Researcher: The target is dTDP-4-dehydrorhamnose 3,5-epimerase from Undibacterium: MSGQNGLVAKPTAISGLYVVERIKRGDQRGFFERIFCADTMQTLGWEGPIAQINHSFTAQQGTVRGLHYQLTPYAESKLVSCFAGAVWDVVVDVRHGSSSFLQHVAIELSAQNQTSLLIPPGCAHGFQTLTDKVDMFYCHSAKYAPDYEAGLNAFDTRLGLTWPLSVTQRSERDNGFAFMTENFEGVKL

The starting design is a 90-residue minibinder: MSLIEVIIREDGRDIRVVIPADERMNPDNAAQVFRRGDQEVYIYRRRGIFFVILKDGNITIYYGYRGDEASFDFGDVRFRLRFIPAHRRR

Structure prediction before any mutation:
Amino acid sequence: MSGQNGLVAKPTAISGLYVVERIKRGDQRGFFERIFCADTMQTLGWEGPIAQINHSFTAQQGTVRGLHYQLTPYAESKLVSCFAGAVWDVVVDVRHGSSSFLQHVAIELSAQNQTSLLIPPGCAHGFQTLTDKVDMFYCHSAKYAPDYEAGLNAFDTRLGLTWPLSVTQRSERDNGFAFMTENFEGVKL
Amino acid sequence: MSLIEVIIREDGRDIRVVIPADERMNPDNAAQVFRRGDQEVYIYRRRGIFFVILKDGNITIYYGYRGDEASFDFGDVRFRLRFIPAHRRR
Repeated sequence: MSGQNGLVAKPTAISGLYVVERIKRGDQRGFFERIFCADTMQTLGWEGPIAQINHSFTAQQGTVRGLHYQLTPYAESKLVSCFAGAVWDVVVDVRHGSSSFLQHVAIELSAQNQTSLLIPPGCAHGFQTLTDKVDMFYCHSAKYAPDYEAGLNAFDTRLGLTWPLSVTQRSERDNGFAFMTENFEGVKL
Repeated sequence: MSLIEVIIREDGRDIRVVIPADERMNPDNAAQVFRRGDQEVYIYRRRGIFFVILKDGNITIYYGYRGDEASFDFGDVRFRLRFIPAHRRR
């Protein structure tokens, strides 16, 4: 491992979406790992400072959250990490005009695999918990802007997402997202 | 039987691989179409979607591409996918 800032980024087929490995260093006392490095994130397309850092706890295995994104001018980068349990993390490119428009990526994020996901503006994000008692950690490049929230229904057949477990819980809001029409044009950034 | 044609371009050379487009396939039985060291690529198709599994060391990434064609890069290697229905292979 040769990540000088304690983070090693690998590109994905979705431009601006990176898989970020966190390098743990440890001894008999435990470990230390860097979660966010401004210099590293800037080279990967993160603009500006961290606007918010958020933590979520999800108690039950099979819970689906998402898919969520924010519209312009509050479109945001996110760095998503799992520090307890594991999730099946999903990103859908909804950038208008993108060569990967409506393509998706899924990846397991867990406390054990030391993997974070850097999500560029204009992508929808969600996950299914693979275990009970999941803690997710989010760095955001823009503030939460409720009037600019948008979502995709996680079970919209136009997305073609595969969820590895039976669904145990969804919020009424997430369950209520409309299915896309043929005219869905995504987010212009 | 429907098929998936995979064109793999590396160093200016193309390699053609043909695998089944069996609706019963899943991540556990997906066809391996590429291997180089710790890098592996598996492909299957269900319900009009190409599912591509990229393994790079300890990291595994799952992609979904809706439609009858798809392309992606894995490092310096380019993949192009085409669905060939059983009744239209000729």

Where do they meet?

Modeller: The binder's sixth strand pairs with the target strand carrying H104 and A106, while its fifth strand lies by the target's G160 loop. The site also takes in target K10, T12, A13, V19 and W88. All structures and binding outcomes here come from computational prediction, not measurement. Each candidate mutates the template, meaning the best design so far.

Researcher: Binder Y65 rests against target Q103. Is Y65Q a gain-of-affinity mutation?

Modeller: No, it sharply reduces predicted affinity. The binder adopts a different pose, with Q65 against target F31. The original arrangement may need a more hydrophobic side chain here.

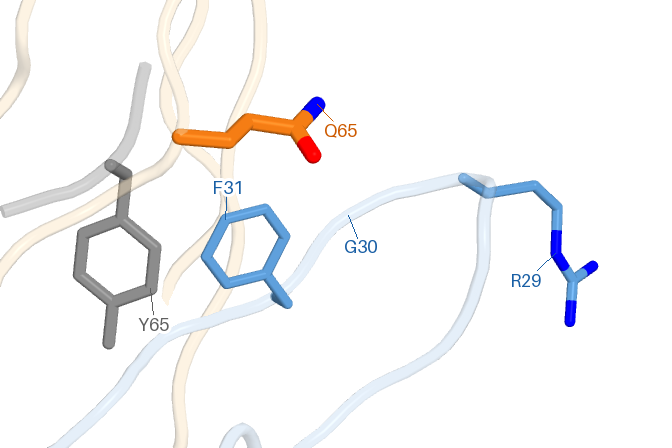
Y65Q with the old binder overlaid on the new pose, showing the old side chain in gray, the new in orange, and target R29, G30 and F31 in blue. Dashes in these pictures mark polar contacts in a single prediction; the description keeps to bonds found in a majority of the models.

Researcher: Binder G64 shares a backbone hydrogen bond with target H104. Does G64P disrupt association?

Modeller: Yes, modelled association is severely disrupted, and no reliable pose emerges. Proline lacks an amide hydrogen and restricts the backbone, which probably spoils the strand pairing.

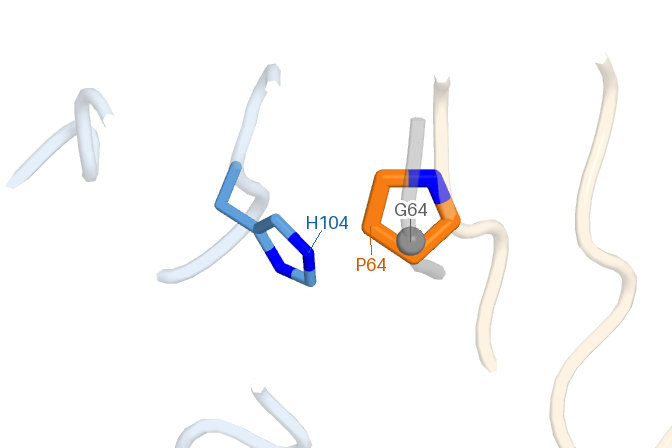
G64P beside target H104.

Researcher: Binder I61 packs against target V19. Is I61N harmful or helpful to the complex?

Modeller: Very harmful, in the prediction. The binder cannot be placed with confidence, plausibly because a polar amide is a poor partner for this hydrophobic patch.

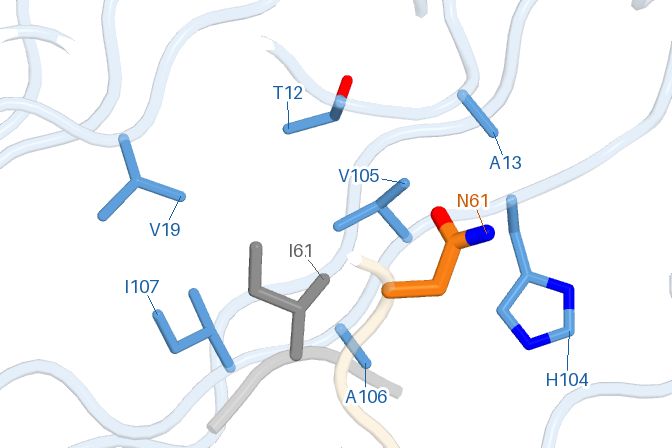
I61N with target V19, V105, A106 and I107.

Researcher: Binder Y62 lies against target W88 and A106, and pairs with the A106 backbone. Does Y62R raise affinity?

Modeller: No, predicted affinity falls steeply, with no dependable pose. Arginine could make the same backbone bond, so the likely problem is replacing an aromatic packing surface with a flexible, charged chain.

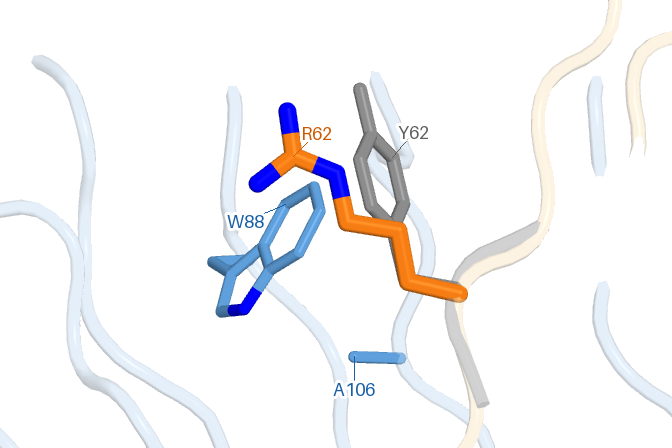
Y62R with target W88 and A106.

Researcher: Binder Y63 contacts target T12, A13 and V105, and hydrogen-bonds to the A13 backbone. Does Y63A disrupt association?

Modeller: No, computed association is about the same, and the template stays. A63 only grazes target H104 and V105, but binder Y65 now packs against target A13, which may compensate.

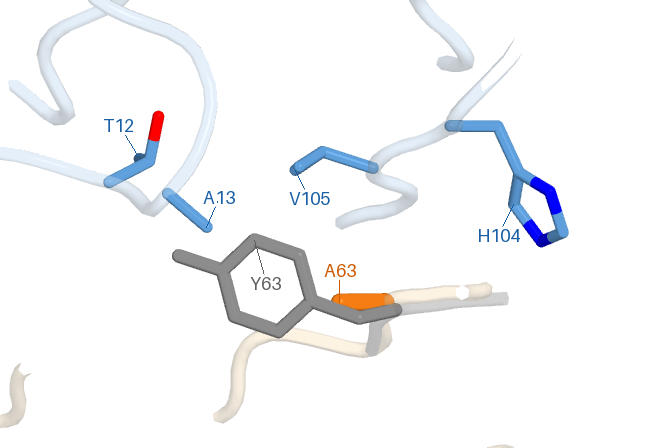
Y63A with target T12, A13, H104 and V105.

Researcher: Binder I59 also sits against target V19. Is I59W harmful or helpful?

Modeller: Neither; it is predicted to be roughly neutral, so I59 stays. Tryptophan keeps the V19 contact and reaches target K10 and E21, but that extra packing apparently adds little.

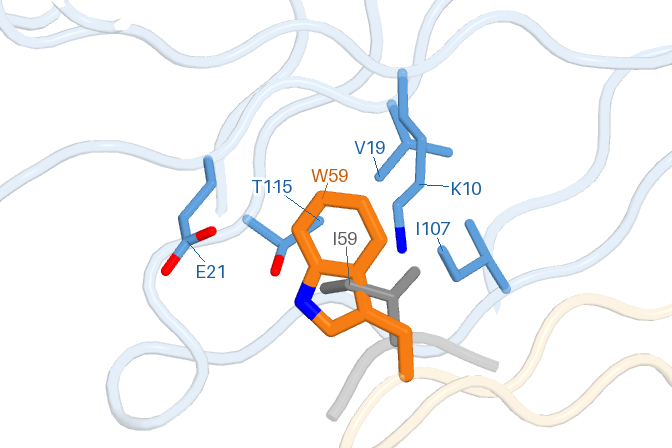
I59W with target K10, V19 and E21.

Researcher: Binder F51 lightly brushes target H104, G160 and T162. Is F51W a gain-of-affinity mutation?

Modeller: No, expected affinity is far lower, and no convincing pose remains. The larger indole may not fit beside the target loop.

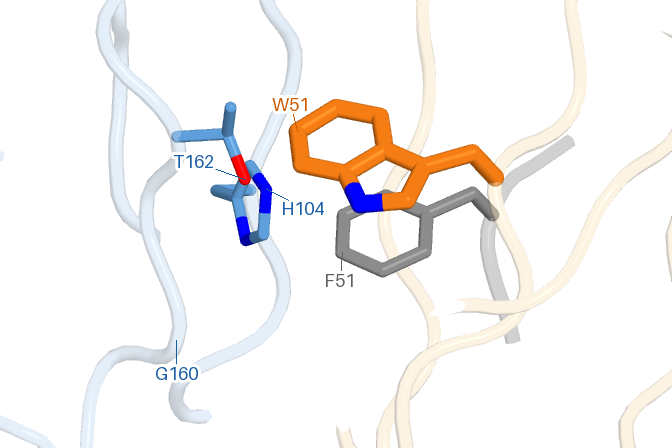
F51W with target H104, G160 and T162.

Researcher: Binder R66 hydrogen-bonds to the backbone of target T157 and R158. Does R66S disrupt association?

Modeller: No, predicted association is essentially unaffected, and the template keeps R66. Serine makes only glancing contact with target R158, suggesting those bonds are dispensable.

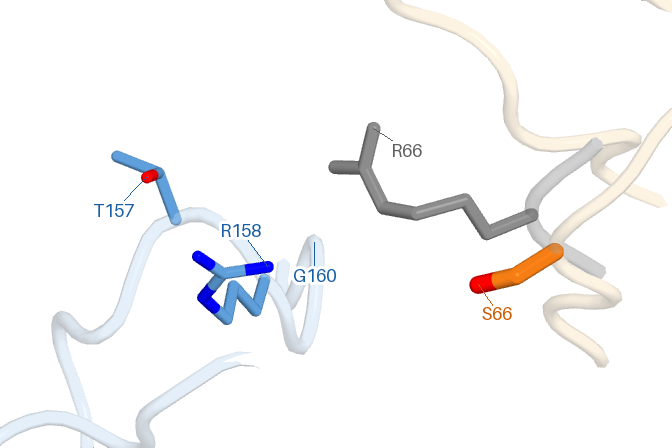
R66S with target T157, R158 and G160.

Researcher: Back to binder F51 and its faint contact with target H104, G160 and T162. Is F51Y harmful or helpful?

Modeller: Helpful to the modelled complex, and this candidate becomes the template. Y51 hydrogen-bonds to the backbone of target G160. Its hydroxyl probably supplies an anchor without tryptophan's width.

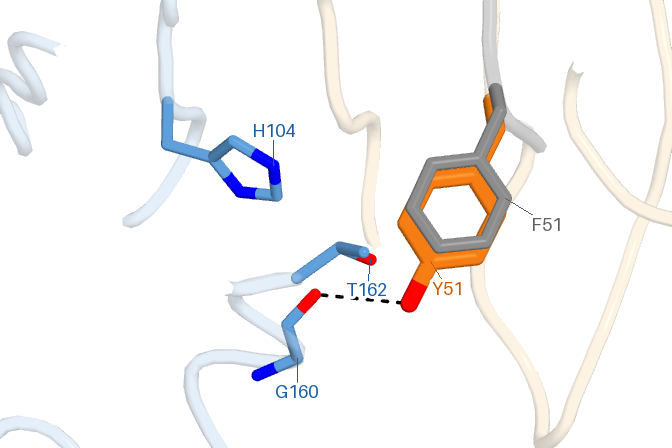
F51Y with target H104, G160 and T162.

Researcher: On that template, binder Y63 still meets target T12, A13 and V105 and bonds to the A13 backbone. Does Y63R increase affinity?

Modeller: No, it greatly reduces predicted affinity, leaving the binder's placement uncertain. Since alanine is tolerated, losing the ring is unlikely to be the whole cause. A long, charged chain may be costly beside target A13 and V105.

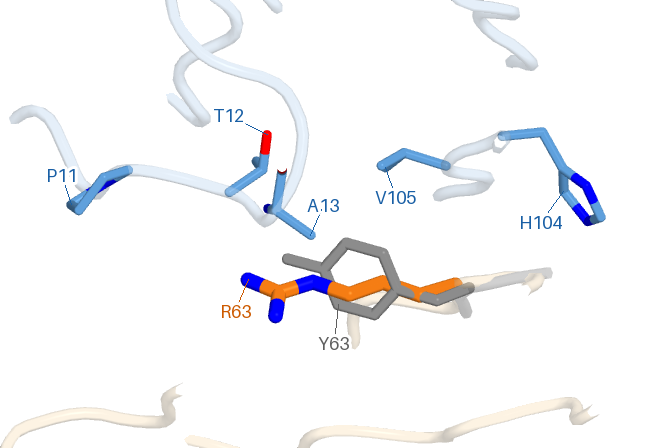
Y63R with target P11, T12, A13, H104 and V105.

Researcher: Binder I49 leans on target G160. Does I49F disrupt association?

Modeller: No, modelled association is promoted, and the template becomes I49F+F51Y. F49 covers target L159 as well as G160, although binder R66 loses its bond to the target R158 backbone. A flat ring probably fits this surface better than a branched chain.

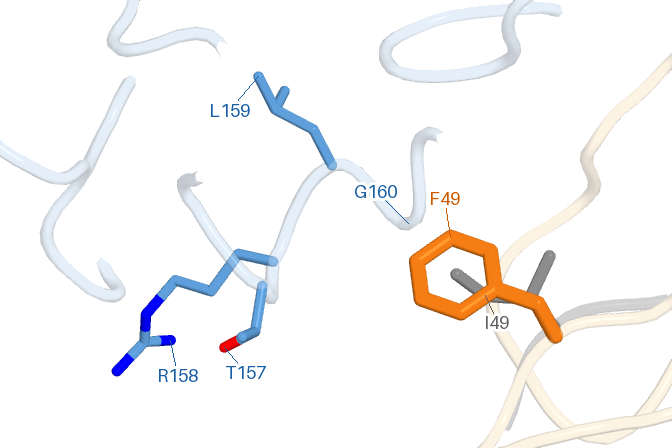
I49F with target T157, R158, L159 and G160.

Researcher: Binder D56 forms a salt bridge with target K10. Is D56E harmful or helpful?

Modeller: Neither, by the prediction, so D56 remains. The longer glutamate scarcely contacts K10, which suggests the salt bridge contributes little.

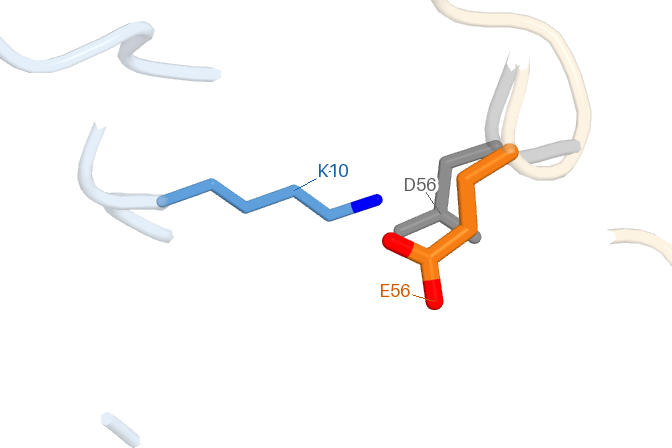
D56E beside target K10.

Researcher: Binder G64 still pairs with the backbone of target H104. Is G64Y a gain-of-affinity mutation?

Modeller: No, computed affinity drops heavily, and there is no trustworthy pose. Tyrosine retains the amide hydrogen that proline lacks, so crowding is the likelier cause here.

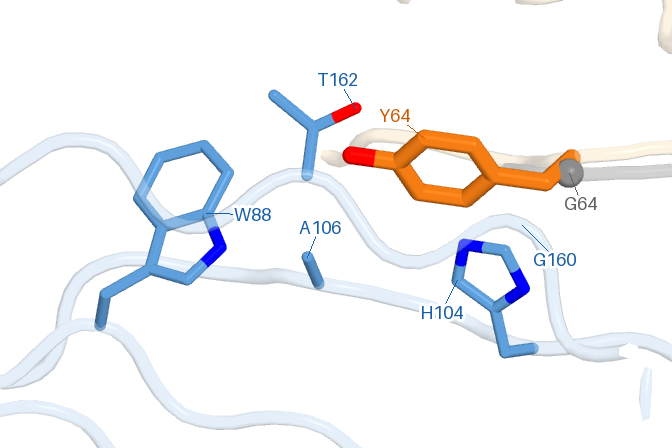
G64Y with target W88, H104, A106, G160 and T162.

Researcher: Returning to binder I61, packed against target V19, does I61V disrupt association?

Modeller: No, predicted association hardly changes, and I61 is retained. Valine just skims target V19, V105, A106 and I107. Taken with the asparagine candidate, this suggests hydrophobic character matters more than exact size.

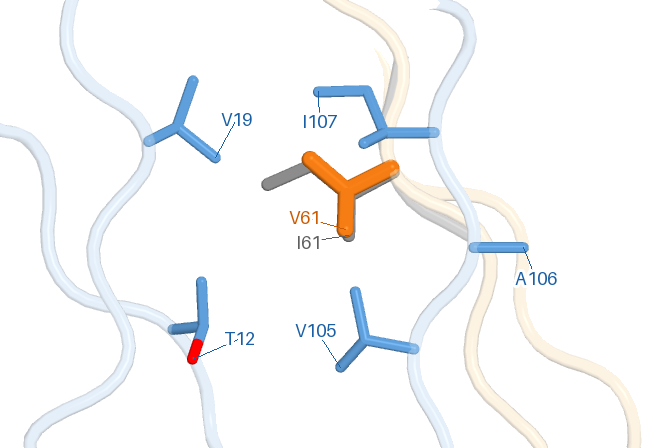
I61V with target T12, V19, V105, A106 and I107.

Researcher: Is G64S, at the binder glycine paired with target H104, harmful or helpful?

Modeller: Harmful to the predicted complex. Serine packs against H104 and hydrogen-bonds to it, and binder R66 regains its bond to the target R158 backbone. Those contacts do not explain the loss, though even a small side chain may strain the close strand pairing.

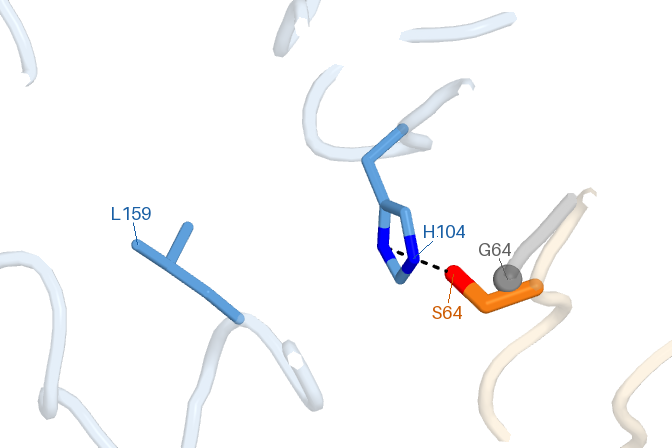
G64S with target H104 and L159.

Researcher: Binder Y65 still rests against target Q103. Does Y65L raise affinity?

Modeller: Yes, predicted affinity improves, and Y65L joins the template. Leucine keeps the Q103 contact. Binder F49 now also meets target H104, while binder R66 packs against target L102 and no longer sits near the like charge of target R158. Leucine, hydrophobic unlike glutamine and smaller than tyrosine, may let its neighbours settle better.

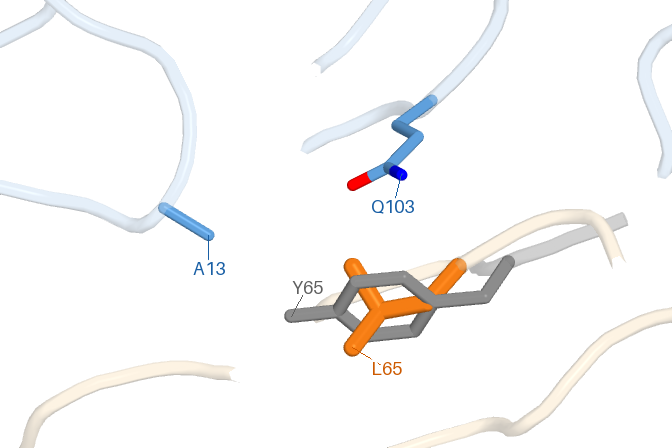
Y65L with target A13 and Q103.

Researcher: Binder Y51 hydrogen-bonds to the backbone of target G160. Does Y51A disrupt association?

Modeller: Yes, modelled association is weakened, so Y51 stays. Alanine makes no consistent target contact. Binder R46 gains a hydrogen bond to target T162, and binder R66 to the target R158 backbone, but these apparently cannot replace the tyrosine.

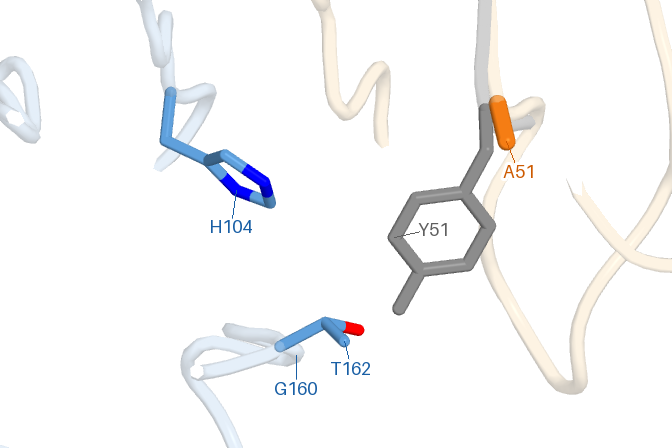
Y51A with target H104, G160 and T162.

Researcher: Which design is best overall?

Modeller: I49F+F51Y+Y65L, which is predicted to bind far better than the start, with a confidently modelled interface. Its sequence is: MSLIEVIIREDGRDIRVVIPADERMNPDNAAQVFRRGDQEVYIYRRRGFFYVILKDGNITIYYGLRGDEASFDFGDVRFRLRFIPAHRRR

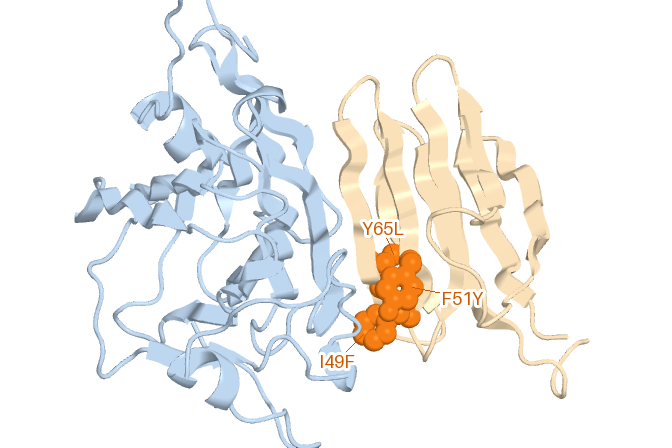
The whole final complex, with the target pale blue, the binder pale orange and side chains that differ from the start as orange spheres.

Researcher: What does this target want from a binder?

Modeller: The predictions favor a strand paired with target H104 and A106. On that binder strand, they favor isoleucine or valine at 61 near target V19, tyrosine at 62 against target W88, glycine at 64, and leucine at 65 against target Q103. On the binder's fifth strand, they favor phenylalanine at 49 over target L159 and G160, and tyrosine at 51 bonded to the G160 backbone.

Binder positions 56, 59 and 66 tolerate the mutations considered, and 63 accepts alanine. The predictions argue against arginine at 62 or 63, asparagine at 61, glutamine at 65, tryptophan or alanine at 51, and replacing G64, even with a residue as small as serine.